# Fitting a minibinder to a HEPN domain-containing protein

How can one small protein complement a surface that is partly charged and partly oily? This site on a HEPN domain-containing protein sets acidic side chains beside hydrophobic and basic ones, spread across helix and loop. Covering the nonpolar groups can pay, but burying a charge without a partner is costly.

Target sequence: MKEAELLNERSKKFLKEAEDDIKKGFWDLAAFHLEQALQLKLKFLLAKKIGYFSKTHLLSELLREVKKVFPSLSKSLLKEKEKVEELELAYTGARYLPIKYSKEDVKKLLEFVKKAFREVEKHEG

Starting binder: SRSEERMRGLSPEGQRIYREFRAGVRRYNRYQARSQSSPRAKRLARKYLRKILDIAEDNPSLAEVFLEVAAEEEAAFRRRQ

A model of the two together, with the target as the first chain:
Amino acid sequence: MKEAELLNERSKKFLKEAEDDIKKGFWDLAAFHLEQALQLKLKFLLAKKIGYFSKTHLLSELLREVKKVFPSLSKSLLKEKEKVEELELAYTGARYLPIKYSKEDVKKLLEFVKKAFREVEKHEG
Amino acid sequence: SRSEERMRGLSPEGQRIYREFRAGVRRYNRYQARSQSSPRAKRLARKYLRKILDIAEDNPSLAEVFLEVAAEEEAAFRRRQ
Repeated sequence: MKEAELLNERSKKFLKEAEDDIKKGFWDLAAFHLEQALQLKLKFLLAKKIGYFSKTHLLSELLREVKKVFPSLSKSLLKEKEKVEELELAYTGARYLPIKYSKEDVKKLLEFVKKAFREVEKHEG
Repeated sequence: SRSEERMRGLSPEGQRIYREFRAGVRRYNRYQARSQSSPRAKRLARKYLRKILDIAEDNPSLAEVFLEVAAEEEAAFRRRQ
């Protein structure tokens, strides 16, 4: 329970950091922070509702776990699977390649993550 | 090139992995350049990005070679623009 709330607090901080990165024009850092925000938010939901989450860094694996408990939420997020994939690549790709992110793509990722936060919050109670 | 010198010192399997990675990076650069104006190019860029990242994660001992390849291919791509 306290561990779940720490995950939620950190997820919100990463979302704020991503918004600041966007204001500064740091598109690659913003995409990375958006991935971290969503990853931690999904882990928070699983920790709060079933007391367990996979230790994975992969959003696709976390969403498979979410599907087992909250299939409508997982389905809703996977309607935009290309954004899930783009976030996952932002995390994994940052270690190997100088990946270029457009401002427009990052803004769309921000709106997707904000929507995901609102949908998770509907299920956390 | 620097990565080609290092590639020649690899096993035959390492050399095949190097060539697959380099070809993937080349395709990624081409499709990524068109991704703002073509949804198909954007999907293909993501496909090849995933492929090269999978190769890199499967072969961590070649990480520095892969970084050199990526830098060399970006420079070569810029020269052709």

All structures and outcomes here are computed by a structure prediction model, not measured. The helical binder has 81 residues, and every target residue discussed is numbered 82 or higher. Each design is compared with the baseline, the best so far. The first baseline is the starting binder, which has no reliably predicted placement on the target.

## L49V + L53M

What happens when two leucines in binder helix 3 become valine and methionine?

Result: The pair is predicted to be neutral and is not kept. A binding arrangement does emerge, with Val49 against target Leu89 and Leu97, and Met53 against Thr92, Gly93 and Tyr96. These plausible contacts bring no evident advantage.

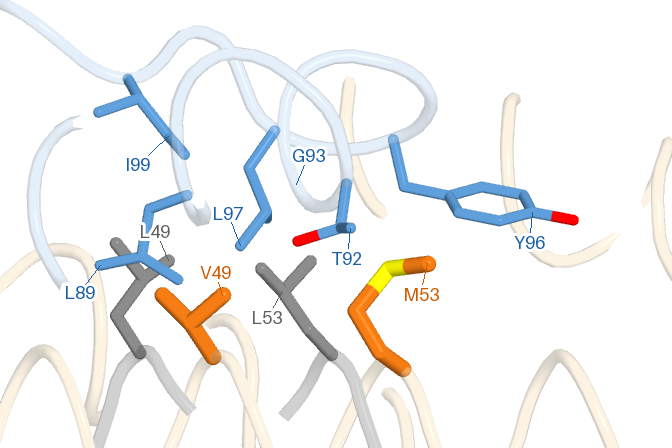
L49V + L53M near target Leu89, Tyr96 and Leu97, with old side chains gray, new ones orange and target residues blue. Only one of the repeated predictions is pictured each time, with dashes for its possible hydrogen bonds; only those that persist from model to model count as bonds in the text.

## I52Y

How does an aromatic ring fare at position 52 of helix 3?

Result: I52Y underperforms in silico and is dropped. Neither version docks convincingly, so contacts cannot explain the difference.

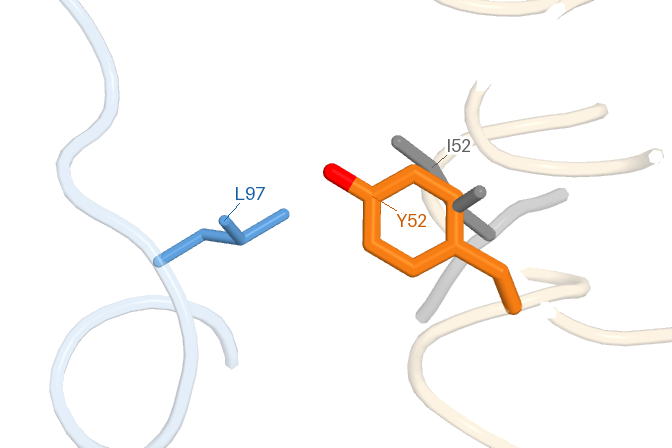
I52Y near target Leu97.

## L53I + E74D

What follows from rebranching Leu53 and shortening Glu74, in helix 4?

Result: This design is expected to be a stronger binder and becomes the baseline. It adopts a defined position, with Ile53 against target Leu89, Thr92 and Gly93, and Asp74 in a salt bridge with Lys100. Hydrophobic fit and charge pairing may both help, but their contributions cannot be separated.

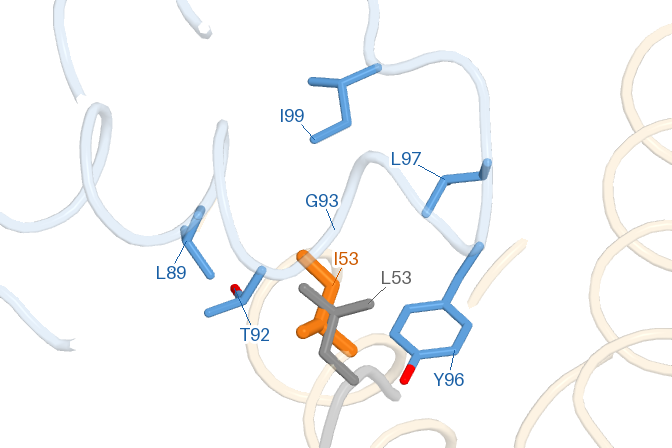
L53I near target Leu89, Thr92 and Gly93.

## Q36N

Does shortening an amide in helix 2 matter?

Result: The substitution is predicted to be tolerated, without gain, so Gln36 stays. Glutamine hydrogen-bonds to target Ser102 and Asp105, whereas asparagine only grazes Ser102. Those bonds seem dispensable, perhaps because water can replace them.

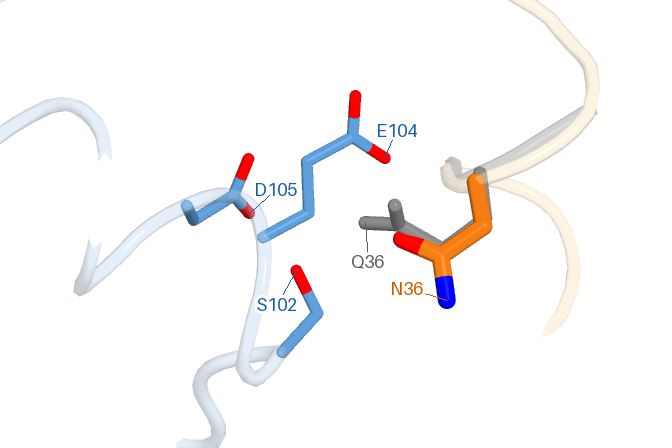
Q36N near target Ser102 and Asp105.

## L49Y

What does tyrosine do in place of Leu49?

Result: L49Y is predicted to be deleterious and is rejected. Leucine nestles among target Leu89, Leu97 and Ile99; with tyrosine, the binder has no dependable placement. A rigid ring with a polar tip probably fits this aliphatic patch poorly.

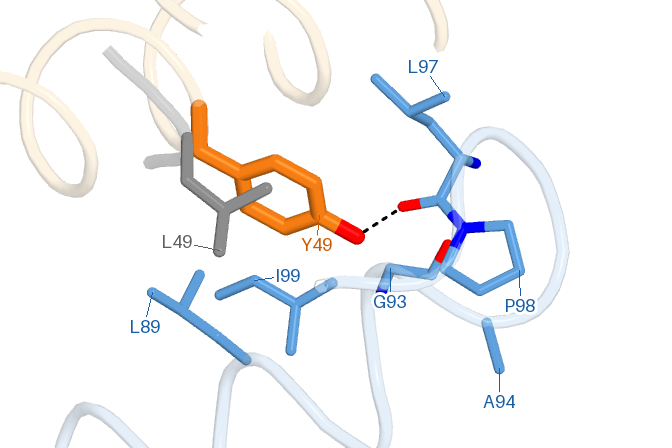
L49Y near target Leu89, Leu97 and Ile99.

## R46M

What is the effect of removing a positive charge from helix 3?

Result: R46M outperforms the baseline in silico and replaces it. Arginine's salt bridge with target Glu86 gives way to methionine lying against Glu85 and Glu86, and binder Glu57 loses its bridge to Arg95. Methionine may suit the glutamates' nonpolar stems, while exposed salt bridges can be worth little.

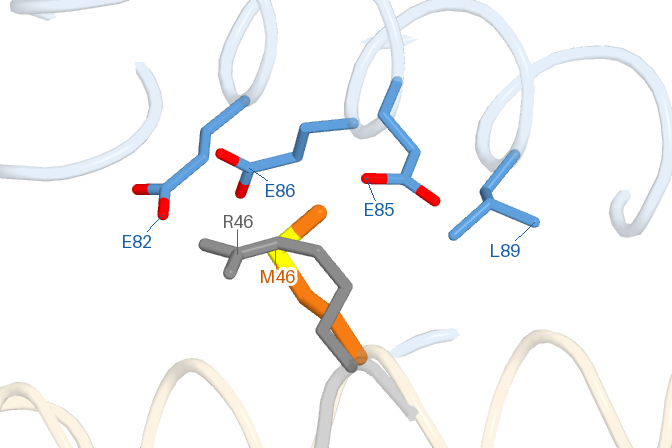
R46M near target Glu85 and Glu86.

## N29G

How does helix 2 respond to glycine at position 29?

Result: The model predicts a damaging effect, so Asn29 remains. Its light touch on target Lys100 disappears, as does binder Arg50's salt bridge with Glu85, although Met46 gains Leu89. Glycine's flexibility may unsettle the helix.

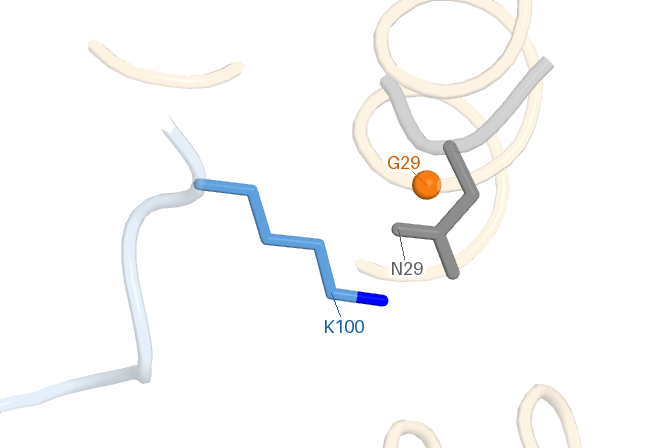
N29G near target Lys100.

## Q32W + K42N + R43N + I53Y

What comes of adding two aromatic rings and removing two charges across helices 2 and 3?

Result: The design is expected to be a much weaker binder and is discarded. In the baseline, Gln32 hydrogen-bonds to the backbone of target Lys100, Lys42 pairs with Glu86 and Asp105, Arg43 skims Glu82, and Ile53 meets Leu89, Thr92 and Gly93. The variant cannot be placed reliably. Lost charge pairing and crowding are both plausible causes, but no substitution is isolated.

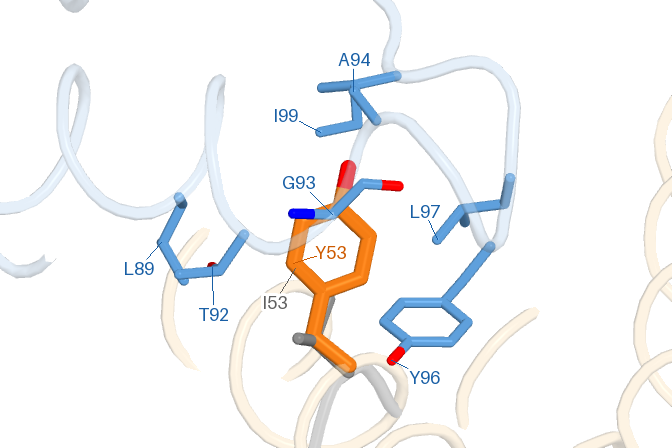
I53Y, laid onto the earlier design's pose, near target Leu89, Thr92 and Gly93.

## E57L

What changes when Glu57, in helix 3, becomes hydrophobic?

Result: E57L is predicted to be neutral and is not carried forward. Both side chains rest on target Tyr96, suggesting that leucine can stand in for glutamate's carbon stem in this baseline.

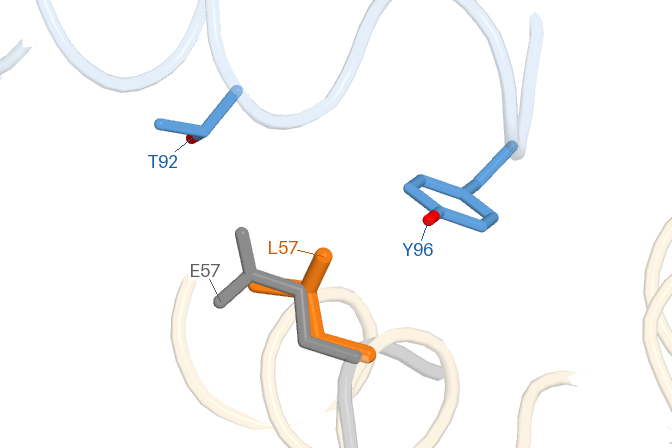
E57L near target Thr92 and Tyr96.

## A45S

What does a hydroxyl at position 45 of helix 3 do?

Result: A45S is predicted to be beneficial and joins the baseline. Neither residue has a lasting contact with the target. Elsewhere, Met46 gains target Leu89, while Ile53 trades Leu89 for Tyr96. The helix may settle differently, but the contacts offer no direct explanation.

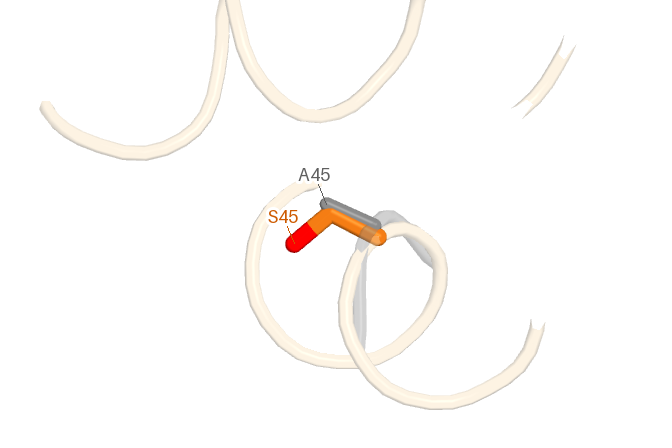
A45S, with no target residue close enough to be drawn.

## L49A

What happens when Leu49 is trimmed to a methyl group?

Result: The design underperforms severely in silico, and leucine stays. Alanine keeps target Leu89 but loses Leu97 and Ile99. Binder Tyr28 gains Ile99 and Leu67 gains Tyr96, while Asn29 loses a hydrogen bond to Lys100 and Ile53 leaves Tyr96. Alanine apparently underfills a patch that tyrosine overfills.

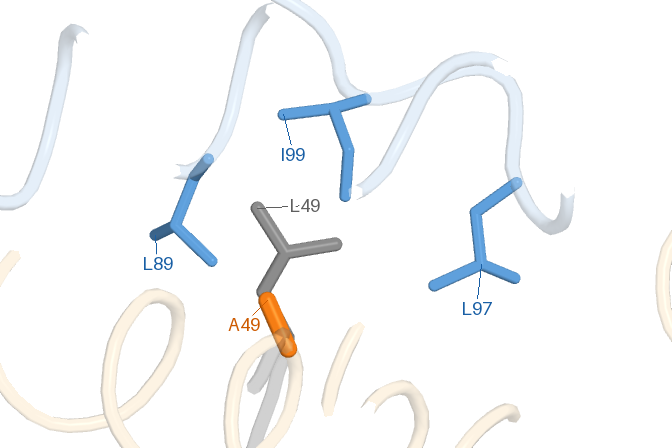
L49A near target Leu89, Leu97 and Ile99.

## L67V

How does a shorter branched residue fare in helix 4?

Result: L67V is predicted to be advantageous and is adopted. Leucine only brushes target Tyr96 and Leu97, whereas valine sits against Tyr96. Binder Glu57 gains a hydrogen bond to Tyr96, Tyr28 reaches Leu97, and Ile53 returns from Tyr96 to Leu89. Met46 loses Leu89 and Ile52 loses Leu97. The compact side chain may let the binder seat better around the tyrosine.

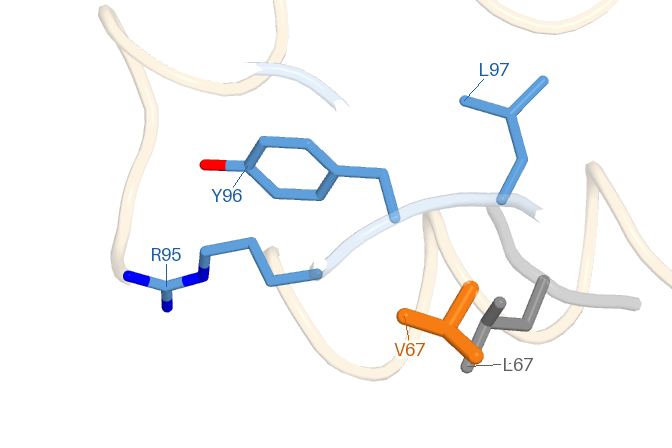
L67V near target Tyr96 and Leu97.

## K42H + A56I

What follows from placing histidine and isoleucine in helix 3?

Result: Weaker binding is expected, so neither is kept. Lys42's salt bridges with target Glu86 and Asp105 give way to histidine's faint contact with Glu82 and Glu86. Ile56 extends alanine's Tyr96 contact to Thr92 and Leu97, but binder Tyr28 loses Leu97 and Lys100, and Gln36 loses Ser102. Either the lost charge or the added bulk could be responsible.

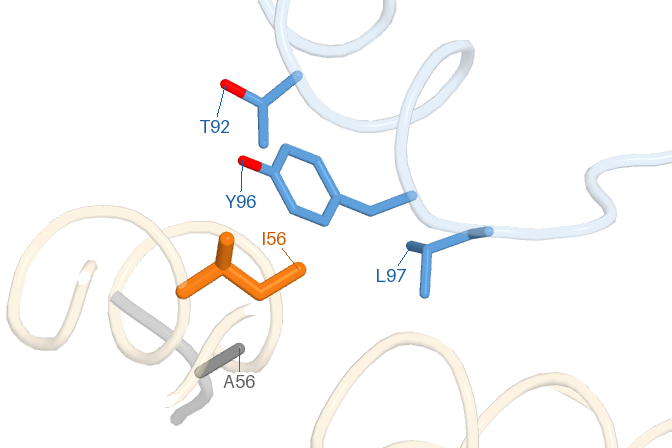
A56I near target Thr92, Tyr96 and Leu97.

## V67M

What does a long, flexible side chain do at position 67?

Result: V67M underperforms in silico, leaving valine in place. Methionine still touches target Tyr96, but binder Glu57's hydrogen bond to that residue disappears. The bond is also missing with leucine here, suggesting that longer side chains disturb this corner.

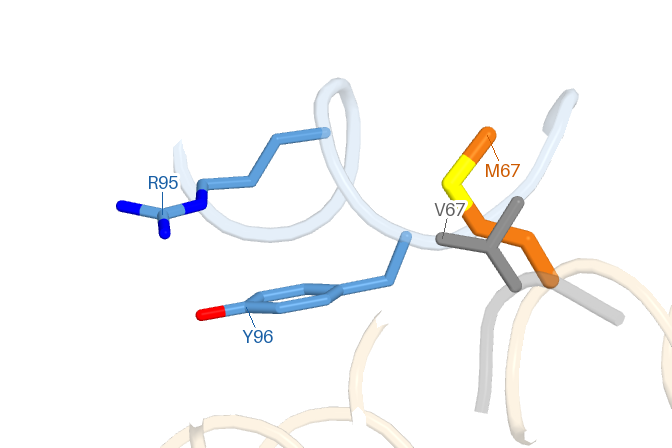
V67M near target Arg95 and Tyr96.

## Q32W + I53Q + E57W + A70L

How do two tryptophans, a glutamine and a leucine fare across helices 2 to 4?

Result: The combination is predicted to be strongly deleterious and is set aside. Trp32 keeps target Lys100, bonds to its backbone and adds Tyr101. Gln53 hydrogen-bonds to Thr92 and the Gly93 backbone but leaves Leu89. Leu70 meets Pro98, where alanine skimmed Tyr96 and Leu97. Trp57 makes no steady contact, and binder Val67 also loses Tyr96. Releasing that tyrosine may outweigh the new contacts, though no single substitution can be blamed.

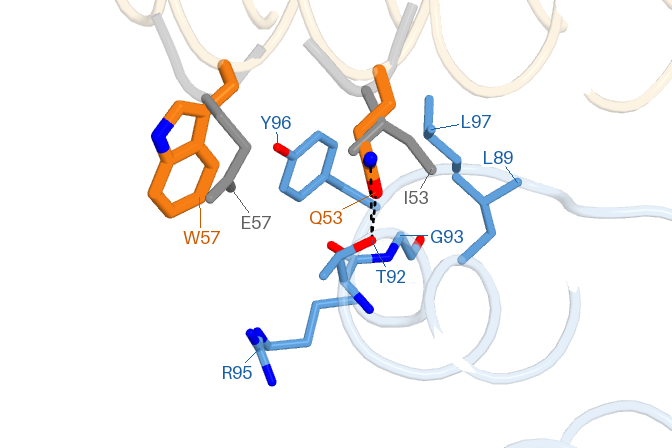
I53Q + E57W near target Leu89, Thr92, Gly93 and Tyr96.

## I17L + V25A + N29H + K47R

What results from three substitutions in helix 2 and one in helix 3?

Result: The set outperforms the baseline in silico and is retained. His29 hydrogen-bonds to target Lys100, which asparagine only grazed. Positions 17, 25 and 47 have no persistent target contact before or after. The bond is an appealing explanation, but changes within the binder could matter too.

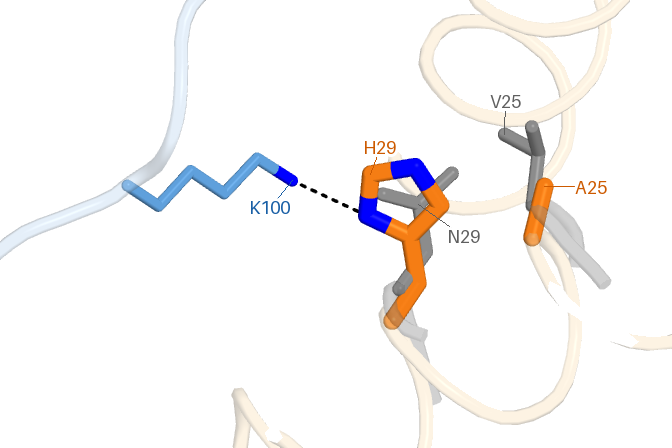
N29H + V25A near target Lys100.

## M46R

What happens when arginine returns to position 46?

Result: The reversal is predicted to be damaging, so Met46 stays. Like methionine, arginine lies against target Glu86, and it adds a salt bridge there and a hydrogen bond to the Lys100 backbone. However, binder Lys42 loses Glu86 and Ile53 loses Leu89. The two positive side chains may compete for the same acid.

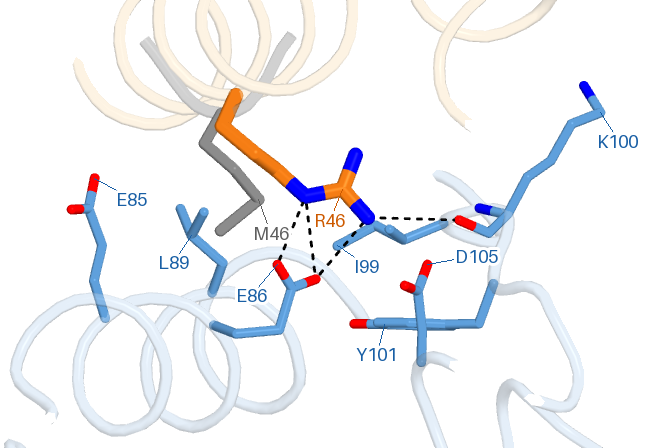
M46R near target Glu86, Leu89 and Lys100.

## E57K

What does reversing the charge at position 57 do?

Result: E57K is expected to be a far weaker binder and is rejected. Lysine still rests on target Tyr96 but lacks glutamate's hydrogen bond. Binder Tyr28, His29 and Gln32 lose interactions with Lys100, while new contacts form with Leu97, Asp105 and Lys108. Since uncharged leucine is tolerated in an earlier baseline, repulsion from target Arg95 is a plausible cause.

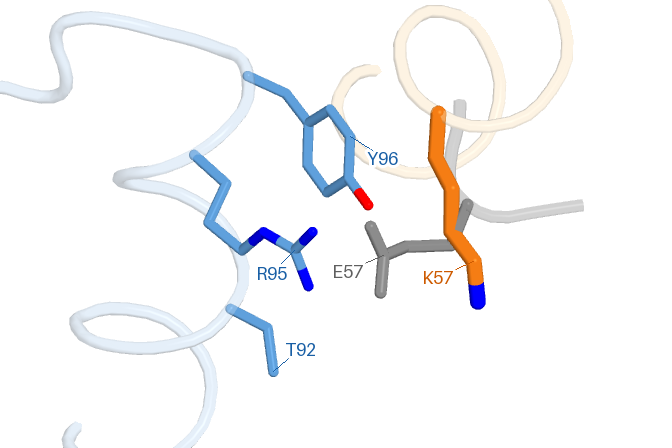
E57K near target Arg95 and Tyr96.

## The overall best design

The best design carries I17L + V25A + N29H + A45S + R46M + K47R + L53I + L67V + E74D. It far outperforms the starting binder in silico, and its interface is predicted with confidence.

Final binder: SRSEERMRGLSPEGQRLYREFRAGARRYHRYQARSQSSPRAKRLSMRYLRKIIDIAEDNPSLAEVFVEVAAEEDAAFRRRQ

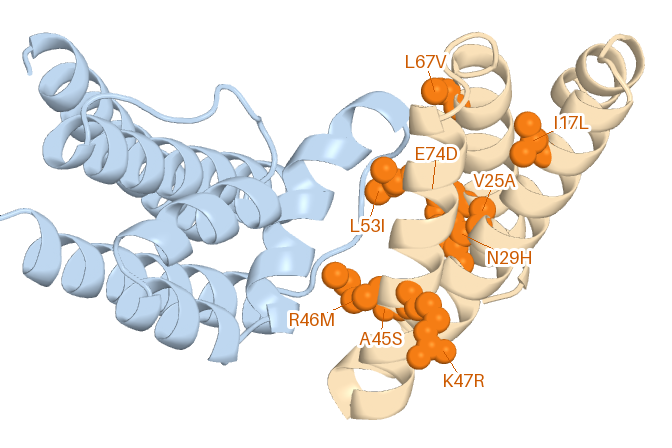
The final complex, with the target pale blue, the binder pale orange and side chains that differ from the start as orange spheres.

## What this target wants

The predictions favor a hydrophobic center built from medium-sized aliphatic side chains. Binder Leu49 covers target Leu89, Leu97 and Ile99, with the clearest evidence for a size preference, and Ile53 lies against Leu89, Thr92 and Gly93. Target Tyr96 is best served by compact Val67, alongside Ala56 and a hydrogen bond from Glu57.

Around this center, the favored design pairs charges selectively. Binder Lys42 bridges target Glu86 and Asp105, Arg50 pairs with Glu85, and uncharged Met46 lies against Glu86. Target Lys100 receives polar partners in Tyr28, His29 and Asp74, with Gln32 resting against it. Several of these positions are never varied alone, so their individual importance is uncertain. Ser45 is favored without touching the target.

The predictions argue against tyrosine or alanine at 49, glycine at 29, arginine at 46, lysine at 57 and longer side chains at 67. They also caution against adding a contact that displaces the binder's existing hold on target Tyr96 or Lys100.